Design review of a nanobody against a fatty acid metabolism regulator protein

The target is a fatty acid metabolism regulator protein from Bacilli, or possibly one domain of it: MRNASRKQQEKRERIILSAIAIMNREGFKYTTMEQVASEMQMTKGSLYYYFRNKQDLMFQCHELVLDQAIEDQQEAFEAEGTYEDKLRRMIHCHIDYAVNRKETFNMIIQPEQAFEKGQLPSIVEKRDDYARLFDRVVSEGIGAGEFRNSDVKIIRMILLGAMNWVQTWYRKDGLISLDELKTMYAEYLMKLLK

The starting binder is a nanobody of 119 residues: QVKLQESGGGLVQPGESLTLSCAVSVRDFDFYIMGWYRQAPGKQREMVASILLPRLKNYLDSVKGRFTVSRDNTKNTVKLQMNSLKPEDTAIYYCNAKNLLRASDEDYWGQGTQVTVSS

In silico complex, binder last:
Amino acid sequence: MRNASRKQQEKRERIILSAIAIMNREGFKYTTMEQVASEMQMTKGSLYYYFRNKQDLMFQCHELVLDQAIEDQQEAFEAEGTYEDKLRRMIHCHIDYAVNRKETFNMIIQPEQAFEKGQLPSIVEKRDDYARLFDRVVSEGIGAGEFRNSDVKIIRMILLGAMNWVQTWYRKDGLISLDELKTMYAEYLMKLLK
Amino acid sequence: QVKLQESGGGLVQPGESLTLSCAVSVRDFDFYIMGWYRQAPGKQREMVASILLPRLKNYLDSVKGRFTVSRDNTKNTVKLQMNSLKPEDTAIYYCNAKNLLRASDEDYWGQGTQVTVSS
């Protein structure tokens, strides 16, 4: 007979994917444990067997999306080109996540306010891994003579701060297309280094 | 690389049925919302059906009750069962995939398969 732990793990993953899909479509405010349970054809009580609360479910969604974002940033960094090319791709990638995965990526919220104490070490480490990719492209670009000598940590904080804030003000139905936003942000932020 | 290949189109009489199939070459097929779109001559492409999970489906109002979308994650396939076909269903039908996690992915499209319902 099939392992019950394996069956439970597969169900847990499907719940996470359903929650991500609902969040991409409806946003965080309108994503409830009741709605997730309904779409999974579960009782609300059954859903709580897998996740303690909405925060716990959101943690798992955030981790999965953040893991994918780290992988995408590594690909953007490793692809051929100048360090200016690499940073441009990484800025574009970050803005895509801030806009298209706003609720699950959500890098502006402080982990302590969003997640349980036991989850903090894992989430903080992954966010540091993500930030370190920007430190690396900046530092190596300086070393290659492509970027002017600068404080790497301060540059990274300015880059991430500016890009993270996009999720609070940008609207897809507004006057600026996503492609225009990405182009302008890459152009303006590159001036910190060129 | 995500590649989509449709099959199952053809010429049928009103009231008949067809099953469209889409074979998808991708890792992590589970991470994709799959869809069927159609484009009739002189009209814009429209969503016909979408599916993430067996009960997480959406349909165009005009096909509800007649069309059923399904997926098999072990074979990386998506199917569209089209029953009670009408001349208005005549179109090129396209398979579509959208990644749930990767924010920078464009939608992926198949080449399309022609469905013609004679009048």

The site is mostly helical. The binder's CDR2 lies against target Arg14, Ser18, Glu39 and Gln41, and its CDR1 meets Leu17. CDR3 covers the target's nonpolar Leu17, Ile20, Ala21 and Leu64, reaches Asp72 and Tyr97, and hydrogen-bonds through its backbone to target Asn100 and Arg101. Numbering is sequential along each chain and follows no antibody scheme. All structures and binding effects here are computed, and none has been measured.

The first candidate combines L101W and R102K in CDR3, and all told it is predicted to bind much more weakly than the starting design. Binder Leu101 rests against target Ile20, Leu64 and Gln68, while binder Arg102 forms salt bridges with Asp72 and Glu75. The variant cannot be placed reliably on the target. Tryptophan may be too bulky, or lysine a poor stand-in for arginine, but the effects cannot be separated.

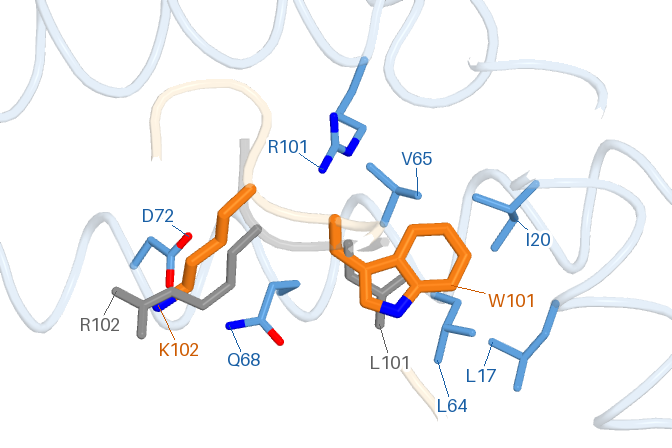
L101W and R102K are overlaid on the earlier pose, with old side chains gray, new ones orange, and target residues including Ile20, Leu64 and Asp72 blue. Here and below, any dashes link polar atoms that lie close in one sampled model; a bond that most other predictions lack is treated as absent in the text.

After R55E in CDR2, the modelled interface is plausibly far more stable. Binder Arg55 hydrogen-bonds to target Gln41, whereas Glu55 lies against Met40 and Gln41 and forms a salt bridge with Arg14. Offering a negative charge to this basic patch probably explains the gain, which comes even though binder Asp28 now sits near the like-charged target Glu71. This becomes the best design so far.

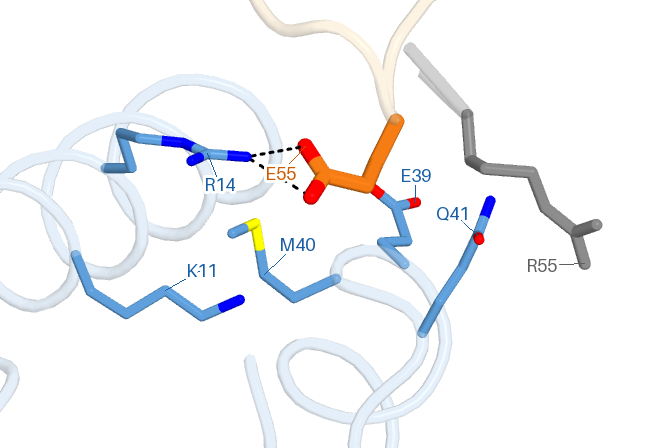
R55E is shown with target Lys11, Arg14, Met40 and Gln41.

The predicted affinity conferred by L100F with A103L trails that of the best design so far. Binder Phe100 keeps the leucine's contacts with target Leu17, Ile20 and Ala21 but loses its backbone hydrogen bond to Asn24. Binder Leu103 trades a backbone bond to target Asn100 for bonds to Asp72 and Tyr97, and binder Arg102 loses its bond to target Arg101. The larger side chains may be displacing the loop.

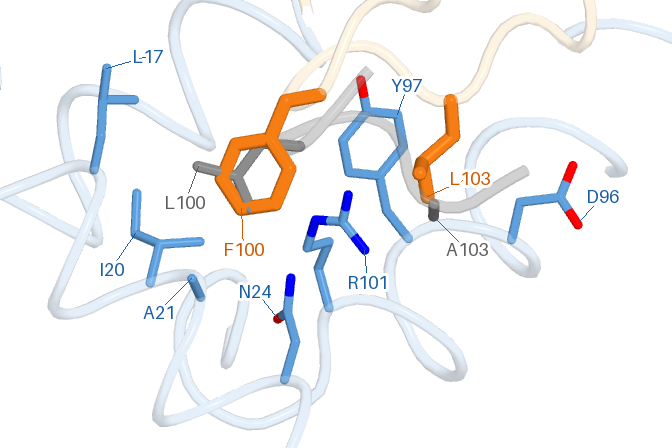
L100F and A103L are shown with target Leu17, Ile20, Asn24, Asp96 and Tyr97.

Modelling D30S with N99H against the target places the pair above the best design so far. Binder Asp30 sits close to target Glu13, and Ser30 removes that pairing of like charges while only grazing Leu17. In CDR3, His99 settles against target Gln68, which Asn99 hardly reaches. Less repulsion, better packing or both could be responsible, and both substitutions are carried forward.

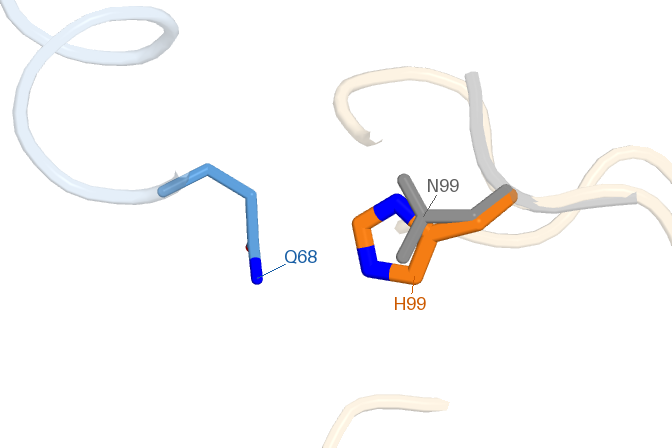
N99H is shown beside target Gln68.

L100F alone appears to impair predicted binding. The ring again covers target Leu17, Ile20 and Ala21, and again the backbone bond to Asn24 disappears. Binder Asp105 also loses a salt bridge with target Lys172, although binder His99 gains a hydrogen bond to Gln68. Since both side chains are hydrophobic, leucine's advantage probably lies in its size and shape.

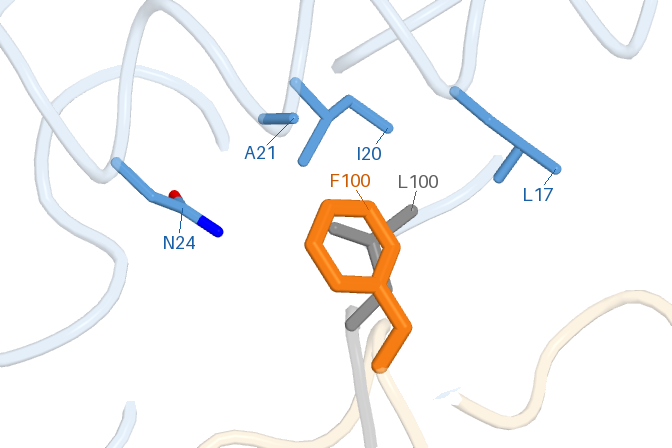
L100F is shown with target Leu17, Ile20, Ala21 and Asn24.

All told, the candidate with L53Q and L100I is expected to bind more weakly. Binder Gln53 hydrogen-bonds to target Arg14 but gives up the leucine's contacts with Ser18 and Met40. Binder Ile100 retains the backbone bonds and the Leu17 contact, yet no longer fits against target Ile20 and Ala21. Lost packing at either position may outweigh the new polar contacts.

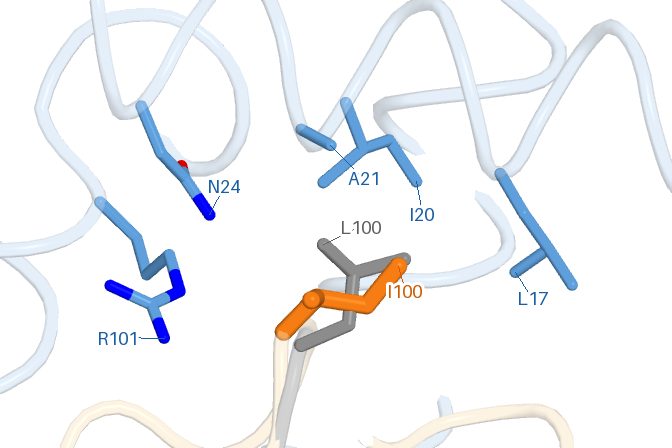
L100I is shown with target Leu17, Ile20, Ala21, Asn24 and Arg101.

The interface after L101E and A103G is predicted to be far less stable. No dependable bound arrangement emerges, so only the old contacts offer a clue. Glutamate would put a charge where binder Leu101 meets the nonpolar target Ile20 and Leu64, while glycine removes the methyl group beside Asp96 and Tyr97. Burying the charge seems the likelier cost, though this candidate does not isolate it.

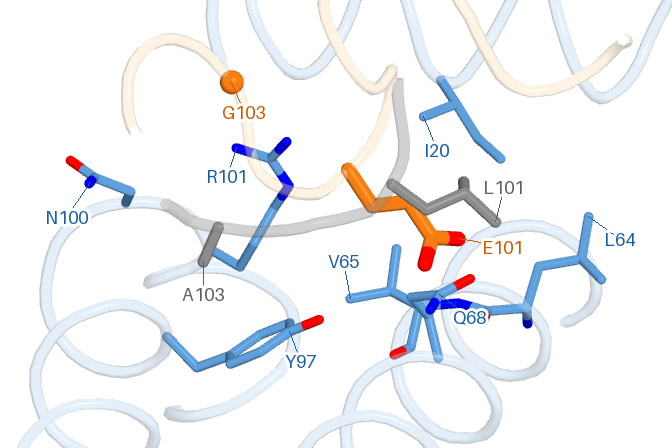
L101E and A103G are overlaid on the earlier pose near target Ile20, Leu64, Tyr97 and Asn100.

The computed affinity with E55S falls far short of that of the best design so far. In that design, binder Glu55 forms salt bridges with target Lys11 and Arg14 and leans on Met40. Serine merely brushes Glu39, Met40 and Gln41, and binder Leu53 loses contact with target Ser18 and Met40. This suggests that the earlier gain at position 55 depends on adding an acid, beyond simply removing arginine.

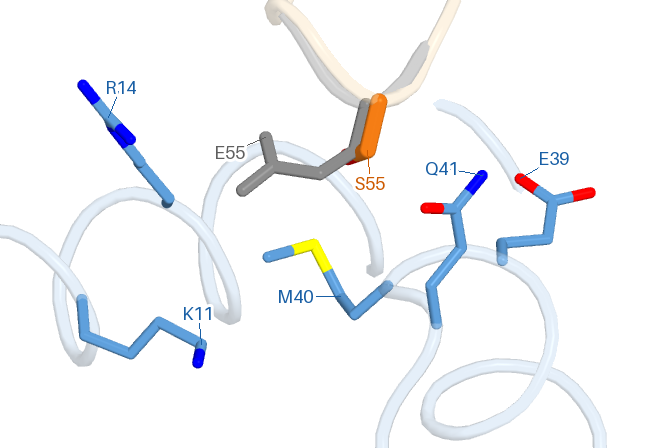
E55S is shown with target Lys11, Arg14, Glu39, Met40 and Gln41.

The prediction for L100P with L101T puts the pair far below the best design so far. The binder's adjacent leucines cover target Leu17, Ile20, Ala21 and Leu64, and the variant finds no convincing position on the target. Proline constrains the backbone and threonine is smaller and more polar than leucine, so either could undo that fit.

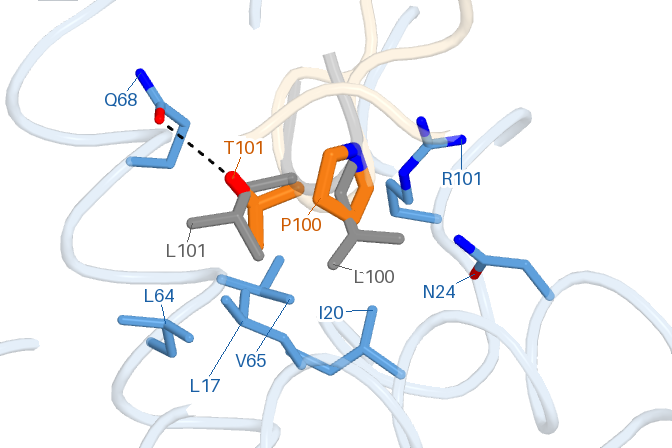
L100P and L101T are overlaid on the earlier pose near target Leu17, Ile20, Leu64 and Arg101.

H99Q with L100D appears to impair modelled binding severely. The substitutions replace the histidine against target Gln68 and the leucine against Leu17, Ile20 and Ala21, and the resulting structure is too uncertain to interpret. Aspartate would have to shed water to lie on that nonpolar surface, a plausible penalty, although the glutamine may contribute.

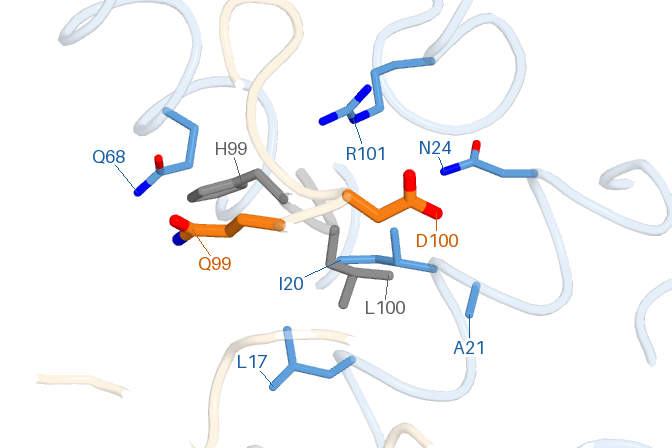
H99Q and L100D are overlaid on the earlier pose near target Leu17, Ile20, Ala21 and Gln68.

Taken together, L100Y and A103I give a variant predicted to bind much more weakly. Binder Tyr100 still meets target Ala21 but loses Leu17, Ile20 and the bond to Asn24. Binder Ile103 shifts its backbone bonding from target Asn100 to Asp72 and Tyr97, as leucine does, and binder Asp105 loses its salt bridge with target Lys172. Added bulk again seems to unseat CDR3.

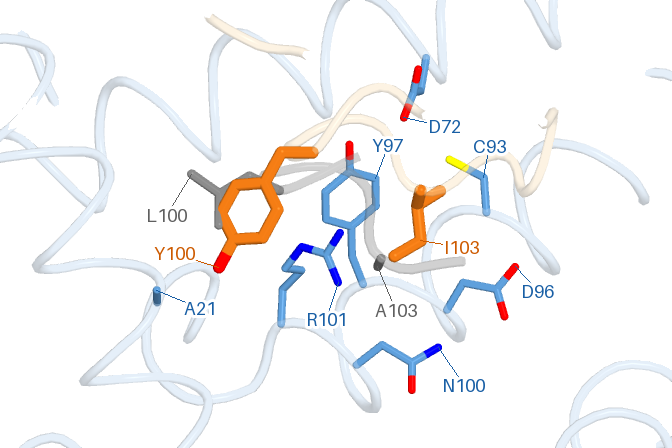
L100Y and A103I are shown with target Ala21, Asp72, Asp96, Tyr97 and Asn100.

With L53V and A103G, the computed interface is plausibly more stable. Binder Val53 keeps target Arg14 but lets go of Ser18 and Met40, while binder Gly103 gives up Asp96 and Tyr97 and keeps its backbone bond to Asn100. New contacts form elsewhere: binder Glu55 and Asp105 settle against target Arg14 and Asn100 respectively, and the backbone of binder His99 bonds to target Arg101. Smaller residues may let the loops seat better, though neither substitution can take the credit alone. Both join the best design so far.

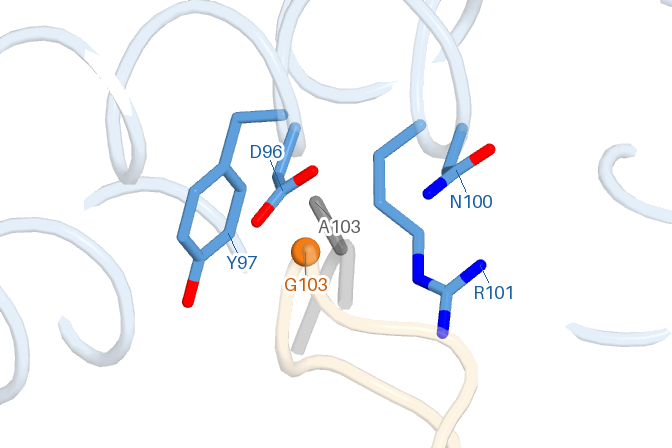
A103G is shown with target Asp96, Tyr97, Asn100 and Arg101.

The expected affinity conferred by E55D with D105E roughly equals that of the best design so far. Binder Asp55 keeps the salt bridge to target Arg14 and adds one to Lys11, but loses a backbone bond to Gln41. Binder Glu105 pairs with target Arg101 and Lys172 just as aspartate does. Charge seems to matter more than length here, and neither substitution is kept.

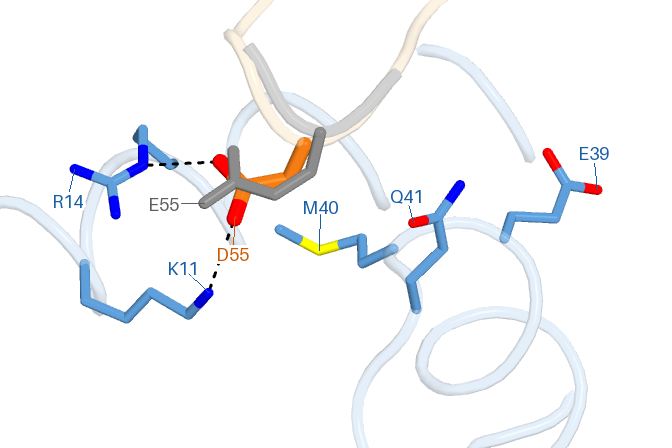
E55D is shown with target Lys11, Arg14, Met40 and Gln41.

Modelling places S30V about level with the best design so far. Like serine, valine only skims target Leu17, and a new contact between binder Val53 and Leu17 brings no evident benefit. Position 30 seems peripheral enough to accept either small neutral residue, and serine stays.

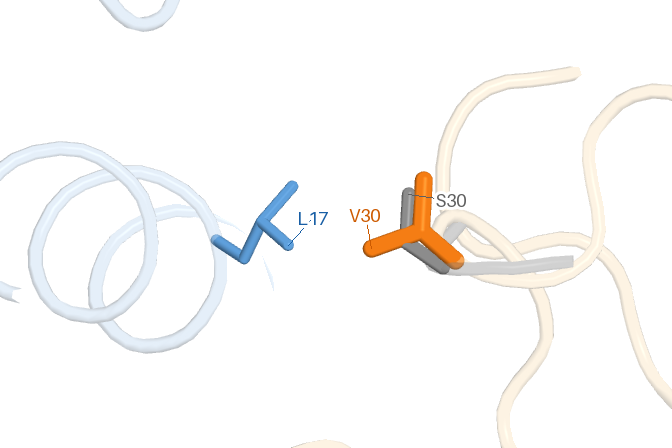
S30V is shown beside target Leu17.

L56F appears to have essentially no effect on predicted binding. Binder Phe56 keeps the leucine's contacts with target Ser18 and Glu39 and extends to Ala21 and Ile22. The contacts do not explain why this extra packing earns nothing, and leucine is retained.

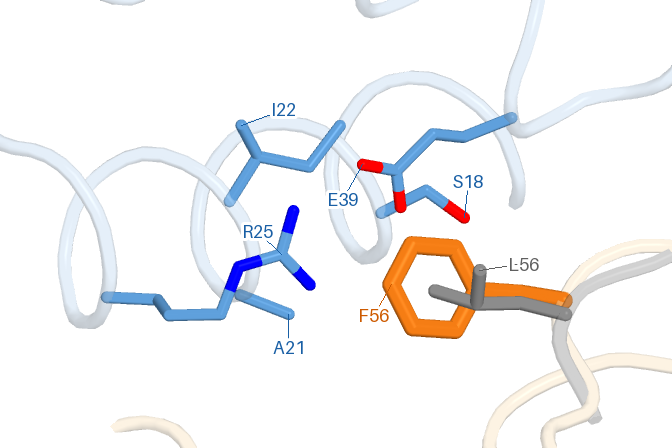
L56F is shown with target Ser18, Ala21, Ile22 and Glu39.

All told, the candidate with L56Q and L101D is predicted to bind far more weakly. It replaces binder leucines that lie against target Ser18 and Glu39 and against Ile20, Leu64 and Gln68, and it yields no trustworthy complex. An acid facing the nonpolar patch is again the natural suspect, but the glutamine's share is unknown.

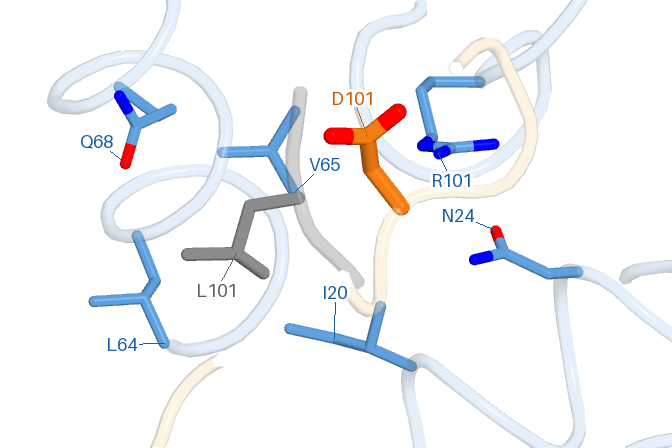
L101D is overlaid on the earlier pose near target Ile20, Leu64, Val65 and Gln68.

The best design overall carries D30S, L53V, R55E, N99H and A103G. It is predicted to bind far better than the starting design, and its interface is modelled with confidence.

Its sequence is: QVKLQESGGGLVQPGESLTLSCAVSVRDFSFYIMGWYRQAPGKQREMVASILVPELKNYLDSVKGRFTVSRDNTKNTVKLQMNSLKPEDTAIYYCNAKHLLRGSDEDYWGQGTQVTVSS

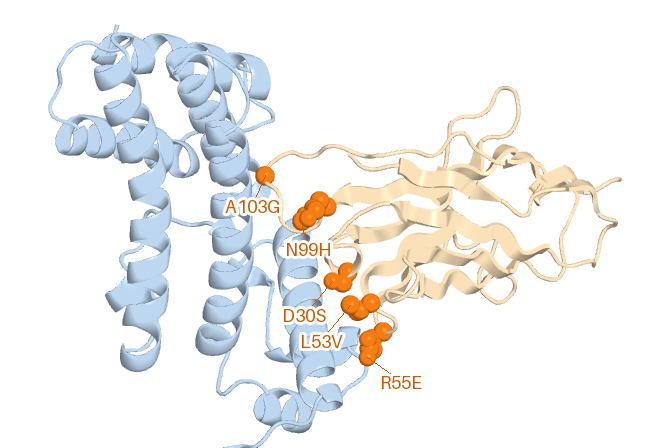
The whole final complex is shown with the target pale blue, the binder pale orange, and side chains that differ from the start as orange spheres.

The predictions favor a binder with leucines at positions 100 and 101, covering target Leu17, Ile20, Ala21 and Leu64, and a CDR3 backbone that bonds to target Asn24, Asn100 and Arg101. They also favor an acid at binder position 55, facing target Lys11 and Arg14. Binder Arg102 pairs with target Asp72, and an acid at 105 with target Arg101 and Lys172, though neither position is tested alone. A small neutral residue at binder position 30 with histidine at 99, and valine at 53 with glycine at 103, are supported as pairs, while position 56 accepts leucine or phenylalanine.

The same predictions argue against arginine or serine at binder position 55 and against aromatic residues at 100. On the less direct evidence of paired substitutions, they also discourage isoleucine, proline or aspartate at 100, bulky residues at 103, and tryptophan, threonine or an acid at 101.